Sequence changes in a minibinder against a Mesorhizobium SET domain-containing protein

The target was a SET domain-containing protein from an unclassified Mesorhizobium.

Target sequence: MNGAVGDRRNPVYVRNVSQKGRGVFANIPFKVGDLIERDPTWGFTSHDEQLLKRSGLFEYYFVRPTHESIENQHSGYVVFGLISMINHSQNPNSKIVWLDEDTGVWASIVALREIQVDEEITHRYANINDYPNTITFVE

Starting binder sequence: MSRKEASMEALREMYAAVESEDEKYLVLEASVAVQMFPAGEPVKLTSRARRIFRKVAEKASPKYKEAFEEMLEGLLARAKDAADEGQ

The two are predicted to dock like this:
């Protein structure tokens, strides 16, 4: 919430997706290029990646494409916010944009096309062949 | 139309105009910069984004060319101010 009288609705919301776990959905319409959400991250090394793969957290971390990360020692990122709950699609309506800032690496989710209210926000994993086919709440 | 809205319309036109996925990504990077920082906050752009932004601004339709150039100069000025304050 923006914290002021007359605040607009939050731009996204979370709900259960039957038998698939949770998903993130549009609460307002978006146009191409619109910023949907921006979250801080924590980068980890390849050593930590092995530990994460053995934990239940493997499905929550993100890989930044190498050509976008020139001097990065990190093999992946944990994203602190709703972007971490966004589901994968082969034909996504949004894309993660990574920015190197003085406060660290930030992830932003940006619309690739028009998104209607109540439409699920989706993105494509950078290394889809290395990820499980389903999201956290299987079963 | 506000200057932010004009900048976003120009970026949408640029996004449709660029051919490669790398160029499209750089346009999206610029769109984040326009949207996430109010005037006076530091904004970082990669050197690749600067080159692509200028290249496409040179080829954009005349009605948006000046807006692209003003937008880029504004972002660079904010980045310079932040660097000067951080010394």
């Amino acid at each position: 919430m923006n914290g002021a009288v007359g605040d607009r609705r939050n731009p996204v919301y979370v709900r259960n997706v039957s038998q698939k776990g949770r998903g993130v959905f549009a609460n307002i319409p978006f146009k191409v290029g619109d910023l949907i959400e921006r979250d801080p991250t924590w980068g980890f090394t390849s050593h930590d990646e092995q530990l994460l793969k053995r934990s239940g957290l493997f499905e929550y971390y993100f890989v930044r494409p190498t050509h976008e990360s020139i001097e990065n020692q990190h093999s992946g990122y944990v994203v602190f916010g709703l972007i971490s709950m966004i589901n994968h699609s082969q034909n996504p309506n949004s894309k993660i944009v990574w920015l190197d800032e003085d406060t660290g690496v930030w992830a932003s989710i940006v619309a690739l096309r028009e998104i209607q209210v109540d439409e699920e926000i989706t993105h494509r994993y950078a290394n889809i062949n290395d990820y499980p086919n389903t999201i956290t709440f299987v079963e | 139309m506000s200057r932010k809205e004009a900048s976003m319309e120009a970026l949408r036109e640029m996004y449709a105009a660029v051919e490669s996925e790398d160029e499209k990504y750089l346009v999206l990077e610029a769109s984040v910069a326009v949207q996430m920082f109010p005037a006076g906050e530091p904004v970082k752009l990669t050197s690749r984004a600067r080159r692509i932004f200028r290249k496409v601004a040179e080829k954009a339709s005349p009605k948006y060319k000046e807006a692209f150039e003003e937008m880029l100069e504004g972002l660079l000025a904010r980045a310079k101010d932040a660097a000067d304050e951080g010394q």

All structures and outcomes described here were predicted by computation, and none was measured experimentally.

Changing Tyr25 to Leu and Arg48 to Lys in the starting binder was predicted to be unfavorable for binding. Tyr25, on helix 2, had lain against target Glu68, Lys95 and Val97 and hydrogen-bonded to the backbone of target Trp98. Leucine, shorter and without a hydroxyl, reached only Glu68. Lys48 gave up only a marginal contact with target His67 and Glu68, making the tyrosine the likelier cause. The starting design remained the parent.

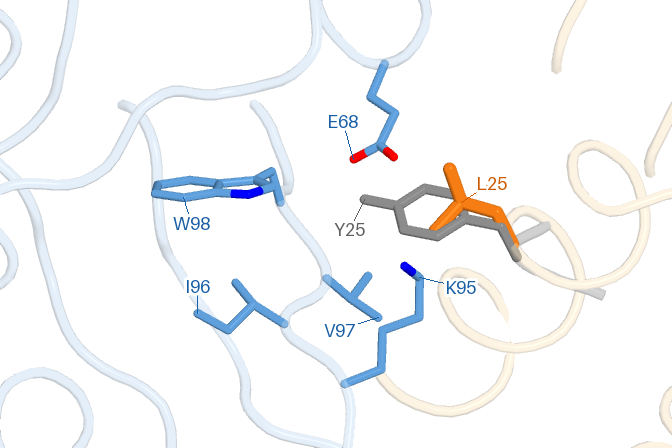
Tyr25 to Leu beside target Glu68, Lys95, Val97 and Trp98, with the old side chain gray, the new one orange and target residues blue. Throughout, dashed lines are the polar contacts of just the one model drawn; a bond that most other predictions lack is treated as absent in the text.

In the mutant carrying Ser31 to Asn and Phe37 to Lys, predicted recognition of the target was far poorer than in the parent. No reliable binding arrangement emerged. Ser31 on helix 2 had hydrogen-bonded to the backbone of target Gly33, where the larger asparagine may not have fitted. Phe37, in a loop, had no stable target contact but might have supported the fold.

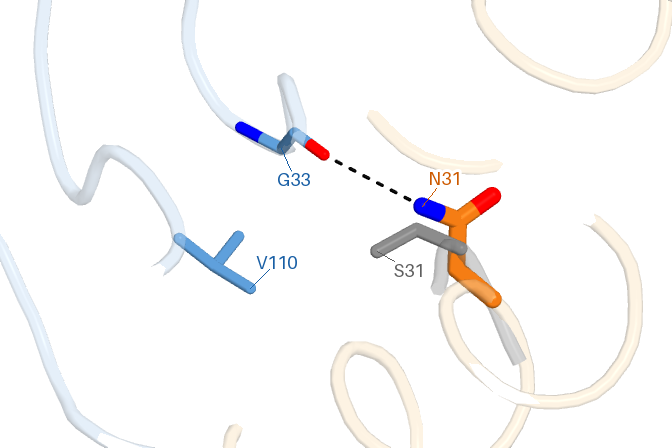
Ser31 to Asn near target Gly33 and Val110.

Glu23 to Asp with Val32 to Ile probably left the binder holding the target more tightly, as modelled. Binder position 32, on helix 2, kept its contacts with target Val97, Leu99 and Ser108 and now also reached Val110. Isoleucine's extra carbon plausibly covered this largely hydrophobic strand surface better, while position 23 stayed off the interface. This mutant became the parent.

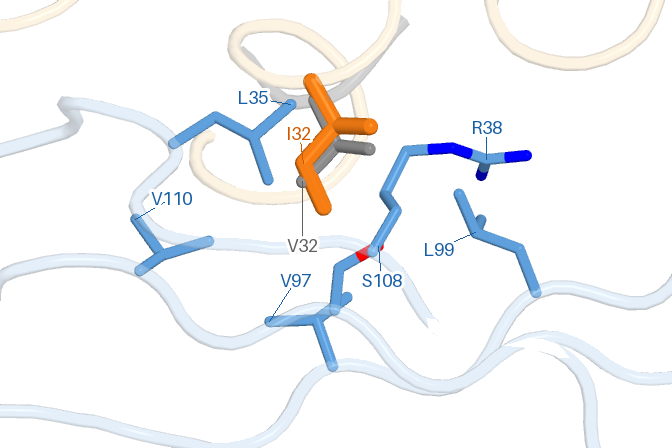
Val32 to Ile among target Val97, Leu99, Ser108 and Val110.

Glu29 to Arg with Glu85 to Pro appeared to impair predicted binding. Glu29 on helix 2 had rested against target Leu99. Arginine kept this contact, reached target Val97, formed a salt bridge with target Glu68 and hydrogen-bonded to the Trp98 backbone. However, the binder shifted and its Arg48 lost a salt bridge with target Glu101, which may have outweighed the local gains. Loop position 85 lay off the interface, and the parent was kept.

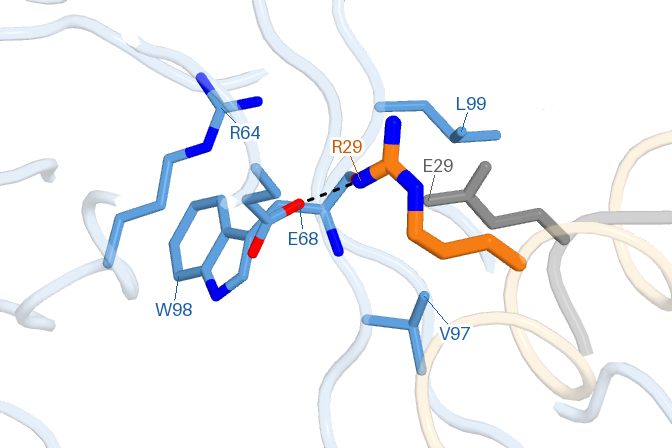
Glu29 to Arg near target Glu68, Val97, Trp98 and Leu99.

Together, Ser2 to Thr, Ala17 to Arg and Glu85 to Pro boosted predicted affinity. None of these positions, on helix 1 or in loops, touched the target consistently before or after, so contacts did not explain the gain. All three changes passed into the new parent. Because Pro85 was tolerated here, Arg29 seemed the likelier liability in the preceding mutant.

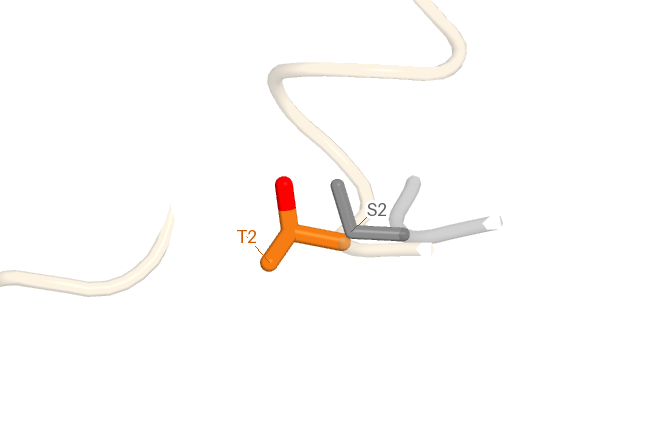
Ser2 to Thr, with no target residue close enough to be drawn.

Here Arg12 to Lys with Glu29 to Tyr sharply lowered predicted binding. The complex could not be modelled with confidence. Arg12 on helix 1 had lain along target Lys31 and Val32, hydrogen-bonded to the Val32 backbone and formed a salt bridge with target Asp34. Lysine retained the charge but lacked the broad guanidinium group that can serve both partners. Tyrosine also put a bulky ring beside target Leu99, so either change could have been responsible.

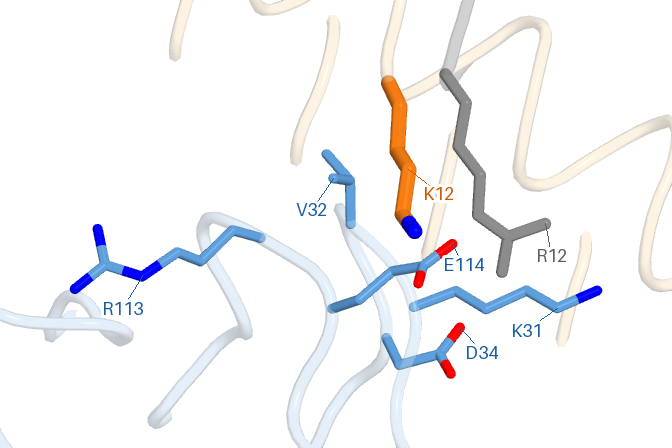
Arg12 to Lys, overlaid on the parent's pose, near target Lys31, Val32 and Asp34.

The combination of Met8 to Val, Tyr25 to Glu and Asp84 to Glu was computed to be unfavorable. On helix 1, the shorter Val8 no longer reached target Gly33. Glu25 only grazed target Lys95 and Val97 and lacked the tyrosine's bond to Trp98, while loop position 84 stayed off the interface. Binder Leu28 exchanged target Lys95 for Val110, and binder Ser31 lost its bond to Gly33. Both the loop and strand contacts thus seemed to loosen, and the parent stood.

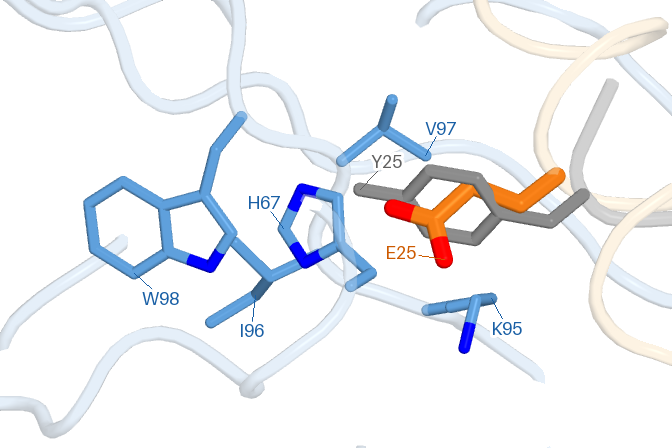
Tyr25 to Glu beside target Lys95, Val97 and Trp98.

With Tyr15 to Val and Glu29 to Asn, modelled recognition of the target was much poorer than in the parent. The binder found no dependable placement. Tyr15 on helix 1 had covered target Val32, and Glu29 had touched target Leu99. Both replacements were shorter and are poor helix formers, so lost reach or less stable helices could have contributed.

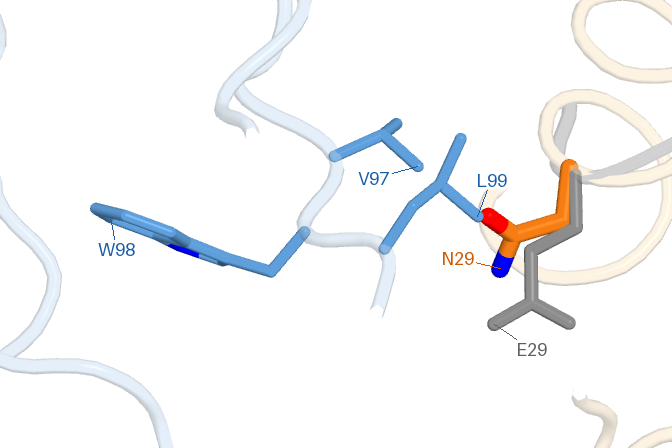
Glu29 to Asn near target Val97, Trp98 and Leu99.

Asp23 to Glu, Ile32 to Val and Pro85 to Glu, all reversions to the starting sequence, probably loosened the binder's predicted hold. Binder Val32 no longer reached target Val110, and binder Leu28 lost target Val97, although Glu29 gained it. Positions 23 and 85 remained off the interface. The result again pointed to isoleucine as the better fit, without isolating it, and the parent was retained.

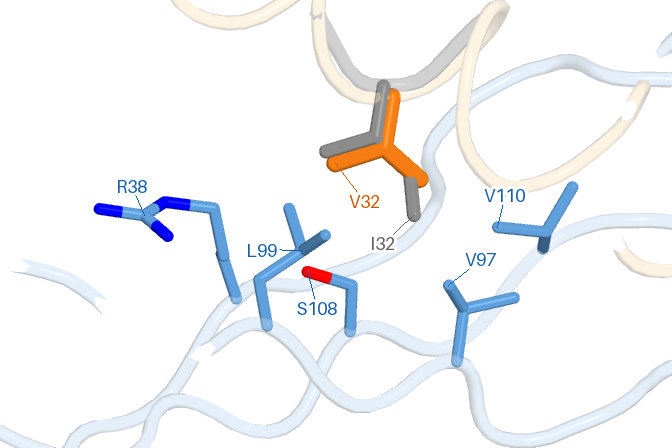
Ile32 to Val among target Val97, Leu99, Ser108 and Val110.

Tyr25 to Pro, Leu28 to Gln and Ile32 to Met together appeared to impair predicted binding severely. No credible complex was obtained. These helix 2 residues had all converged on target Val97, with Tyr25 and Leu28 also touching target Lys95. Proline could have distorted the helix, glutamine brought a polar amide to a nonpolar patch, and flexible methionine replaced a compact branched side chain.

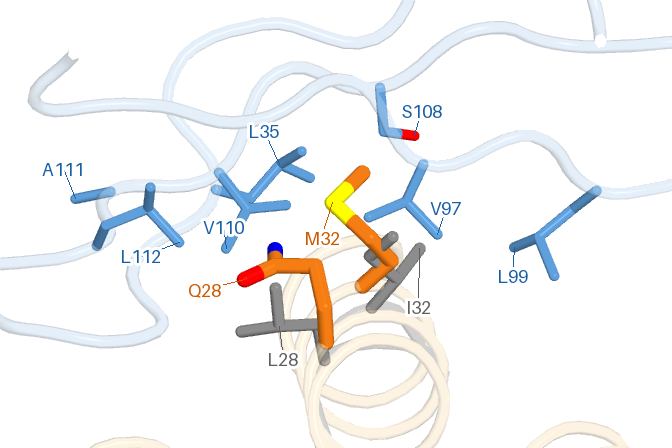
Ile32 to Met and Leu28 to Gln, overlaid on the parent's pose, near target Val97, Leu99, Ser108 and Val110.

Glu9 to Asn with Ile52 to Tyr greatly compromised computed affinity. Position 9 on helix 1 had no stable target contact, and position 52 on helix 3 touched target Leu99 as either residue. Binder Arg48 lost contact with target Glu101, while Glu29 gained target Val97. These small differences did not explain so large a decline, and the mutant was set aside.

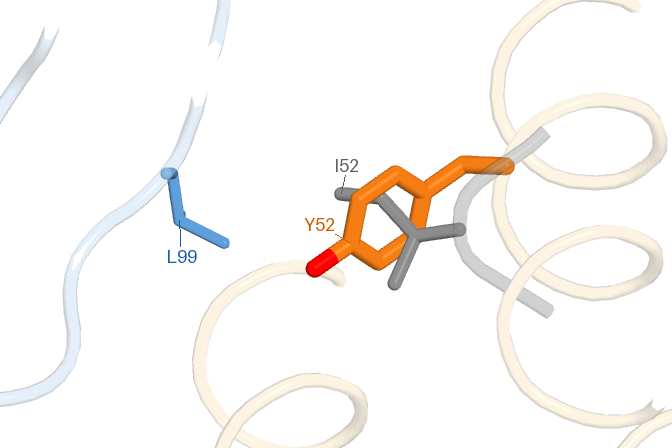
Ile52 to Tyr beside target Leu99.

Here Arg12 to Tyr, Gln35 to Ala and Arg48 to Lys lowered predicted binding steeply. The binder's position on the target became uncertain. Gln35 on helix 2 had hydrogen-bonded to the backbone of target Gly33 and Leu35 and lain against Asp34 and Leu35. Alanine could not supply those bonds, nor could Tyr12 form a salt bridge with Asp34, so the hold on this loop was presumably weakened. Arg48 on helix 3 had also bonded to the backbone of target Asp100 and touched Glu101.

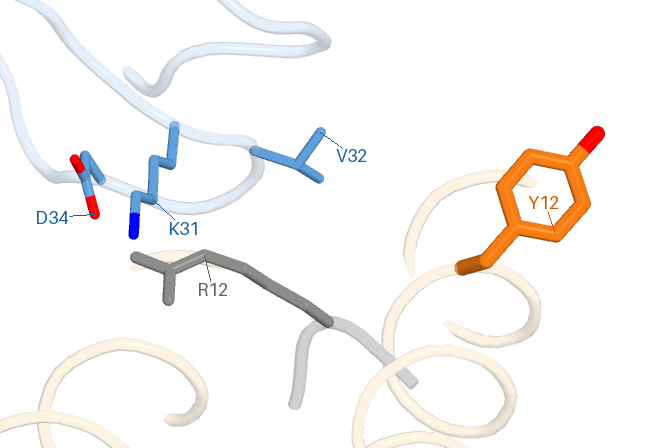
Arg12 to Tyr, overlaid on the parent's pose, near target Lys31, Val32 and Asp34.

Arg12 to Gln, Tyr15 to Leu and Ser31 to Thr were jointly predicted to be highly unfavorable. No trustworthy arrangement resulted. All three positions had engaged the same target loop. Glutamine removed the charge facing target Asp34, leucine offered less reach toward target Val32, and threonine's methyl group may have crowded target Gly33. Even chemically moderate changes seemed poorly tolerated there in combination.

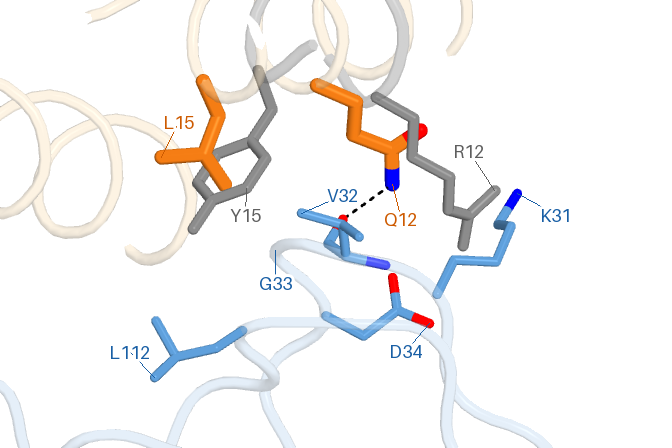
Arg12 to Gln and Tyr15 to Leu near target Lys31, Val32, Gly33 and Asp34.

In the mutant with Tyr25 to Phe and Glu29 to Pro, predicted recognition fell far below that of the parent. The bound structure was left undetermined. Phenylalanine kept the ring that had lain against target Lys95 and Val97 but lacked the hydroxyl for bonding to Trp98. Proline, facing target Leu99 from the middle of helix 2, could have disrupted that helix, so the hydroxyl's own importance remained unknown.

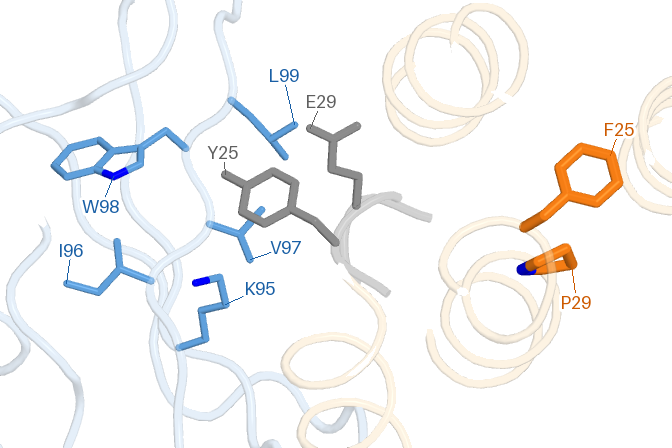
Tyr25 to Phe and Glu29 to Pro, overlaid on the parent's pose, along target Lys95 to Leu99.

Ala67 to Pro with Gly74 to Ala probably tightened binding, according to the prediction. Neither helix 4 position contacted the target, but the binder shifted. Its Lys44 gained a salt bridge with target Asp102, and its Glu41 approached the same acid, a potentially repulsive pairing. Binder Arg48 and Ile52 lost their contacts with target Glu101 and Leu99, respectively. Both changes restrict backbone flexibility and may have acted indirectly through the fold. This mutant became the parent.

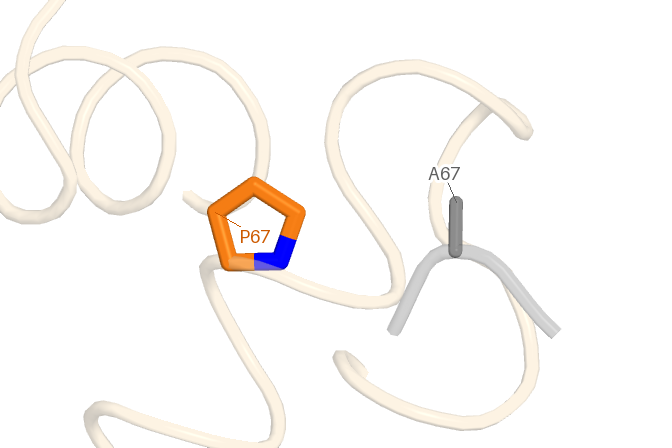
Ala67 to Pro, with the previous binder overlaid on the new pose and no target residue close enough to be drawn.

Glu29 to Arg with Glu69 to Ile appeared to impair computed binding strongly. Arg29 touched target Val97 and Leu99, as glutamate had in this parent, and position 69 on helix 4 stayed off the interface. Binder Glu41 and Lys44 no longer engaged target Asp102. As in the earlier Arg29 mutant, a distant salt bridge was lost, which may have contributed to the decline. The parent was kept.

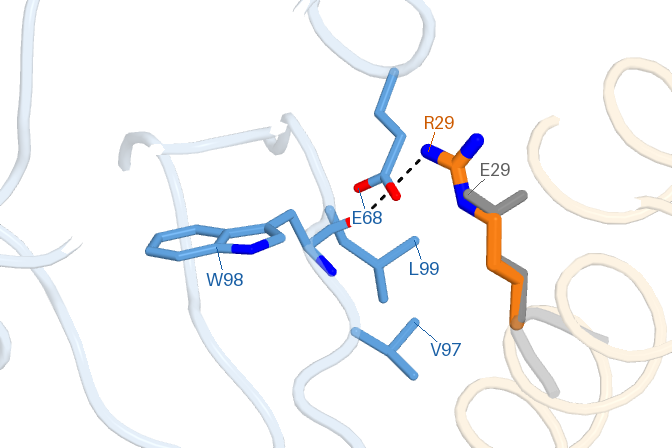
Glu29 to Arg near target Glu68, Val97, Trp98 and Leu99.

The best design overall carried Ser2 to Thr, Ala17 to Arg, Glu23 to Asp, Val32 to Ile, Ala67 to Pro, Gly74 to Ala and Glu85 to Pro. Its predicted binding was far better than that of the starting design, and its interface was modelled with confidence.

Final binder sequence: MTRKEASMEALREMYARVESEDDKYLVLEASIAVQMFPAGEPVKLTSRARRIFRKVAEKASPKYKEPFEEMLEALLARAKDAADPGQ

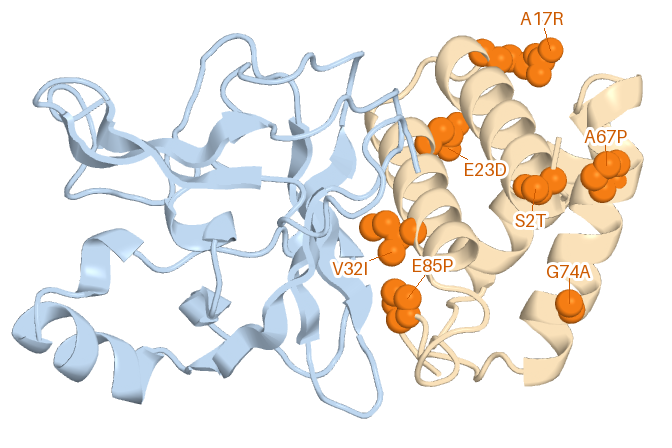
The final complex, with the target pale blue, the binder pale orange and side chains differing from the start shown as orange spheres.

The predictions favored a binder that combined hydrogen bonding to the target's Lys31 to Leu35 loop with hydrophobic coverage of its neighboring strands. At the loop, the preferred binder residues were arginine at 12 for target Asp34 and the Val32 backbone, and small polar Ser31 and longer polar Gln35 for backbone bonds. Met8, Tyr15 and Met36 supplied nonpolar contact. On the strands, the predictions favored an aromatic hydrogen-bond donor at 25, leucine at 28, glutamate at 29 and isoleucine at 32, the last reaching target Val110 as well as Val97 and Leu99. Binder Lys44 and Lys80 supplied positive charge for target Asp102.

The predictions disfavored shortening the contacting side chains, introducing proline into helix 2, placing tyrosine at 52, and replacing Arg12, Tyr25 or Glu29, even when the replacement added local contacts. Because every mutant combined changes, these preferences were inferred rather than established for single residues.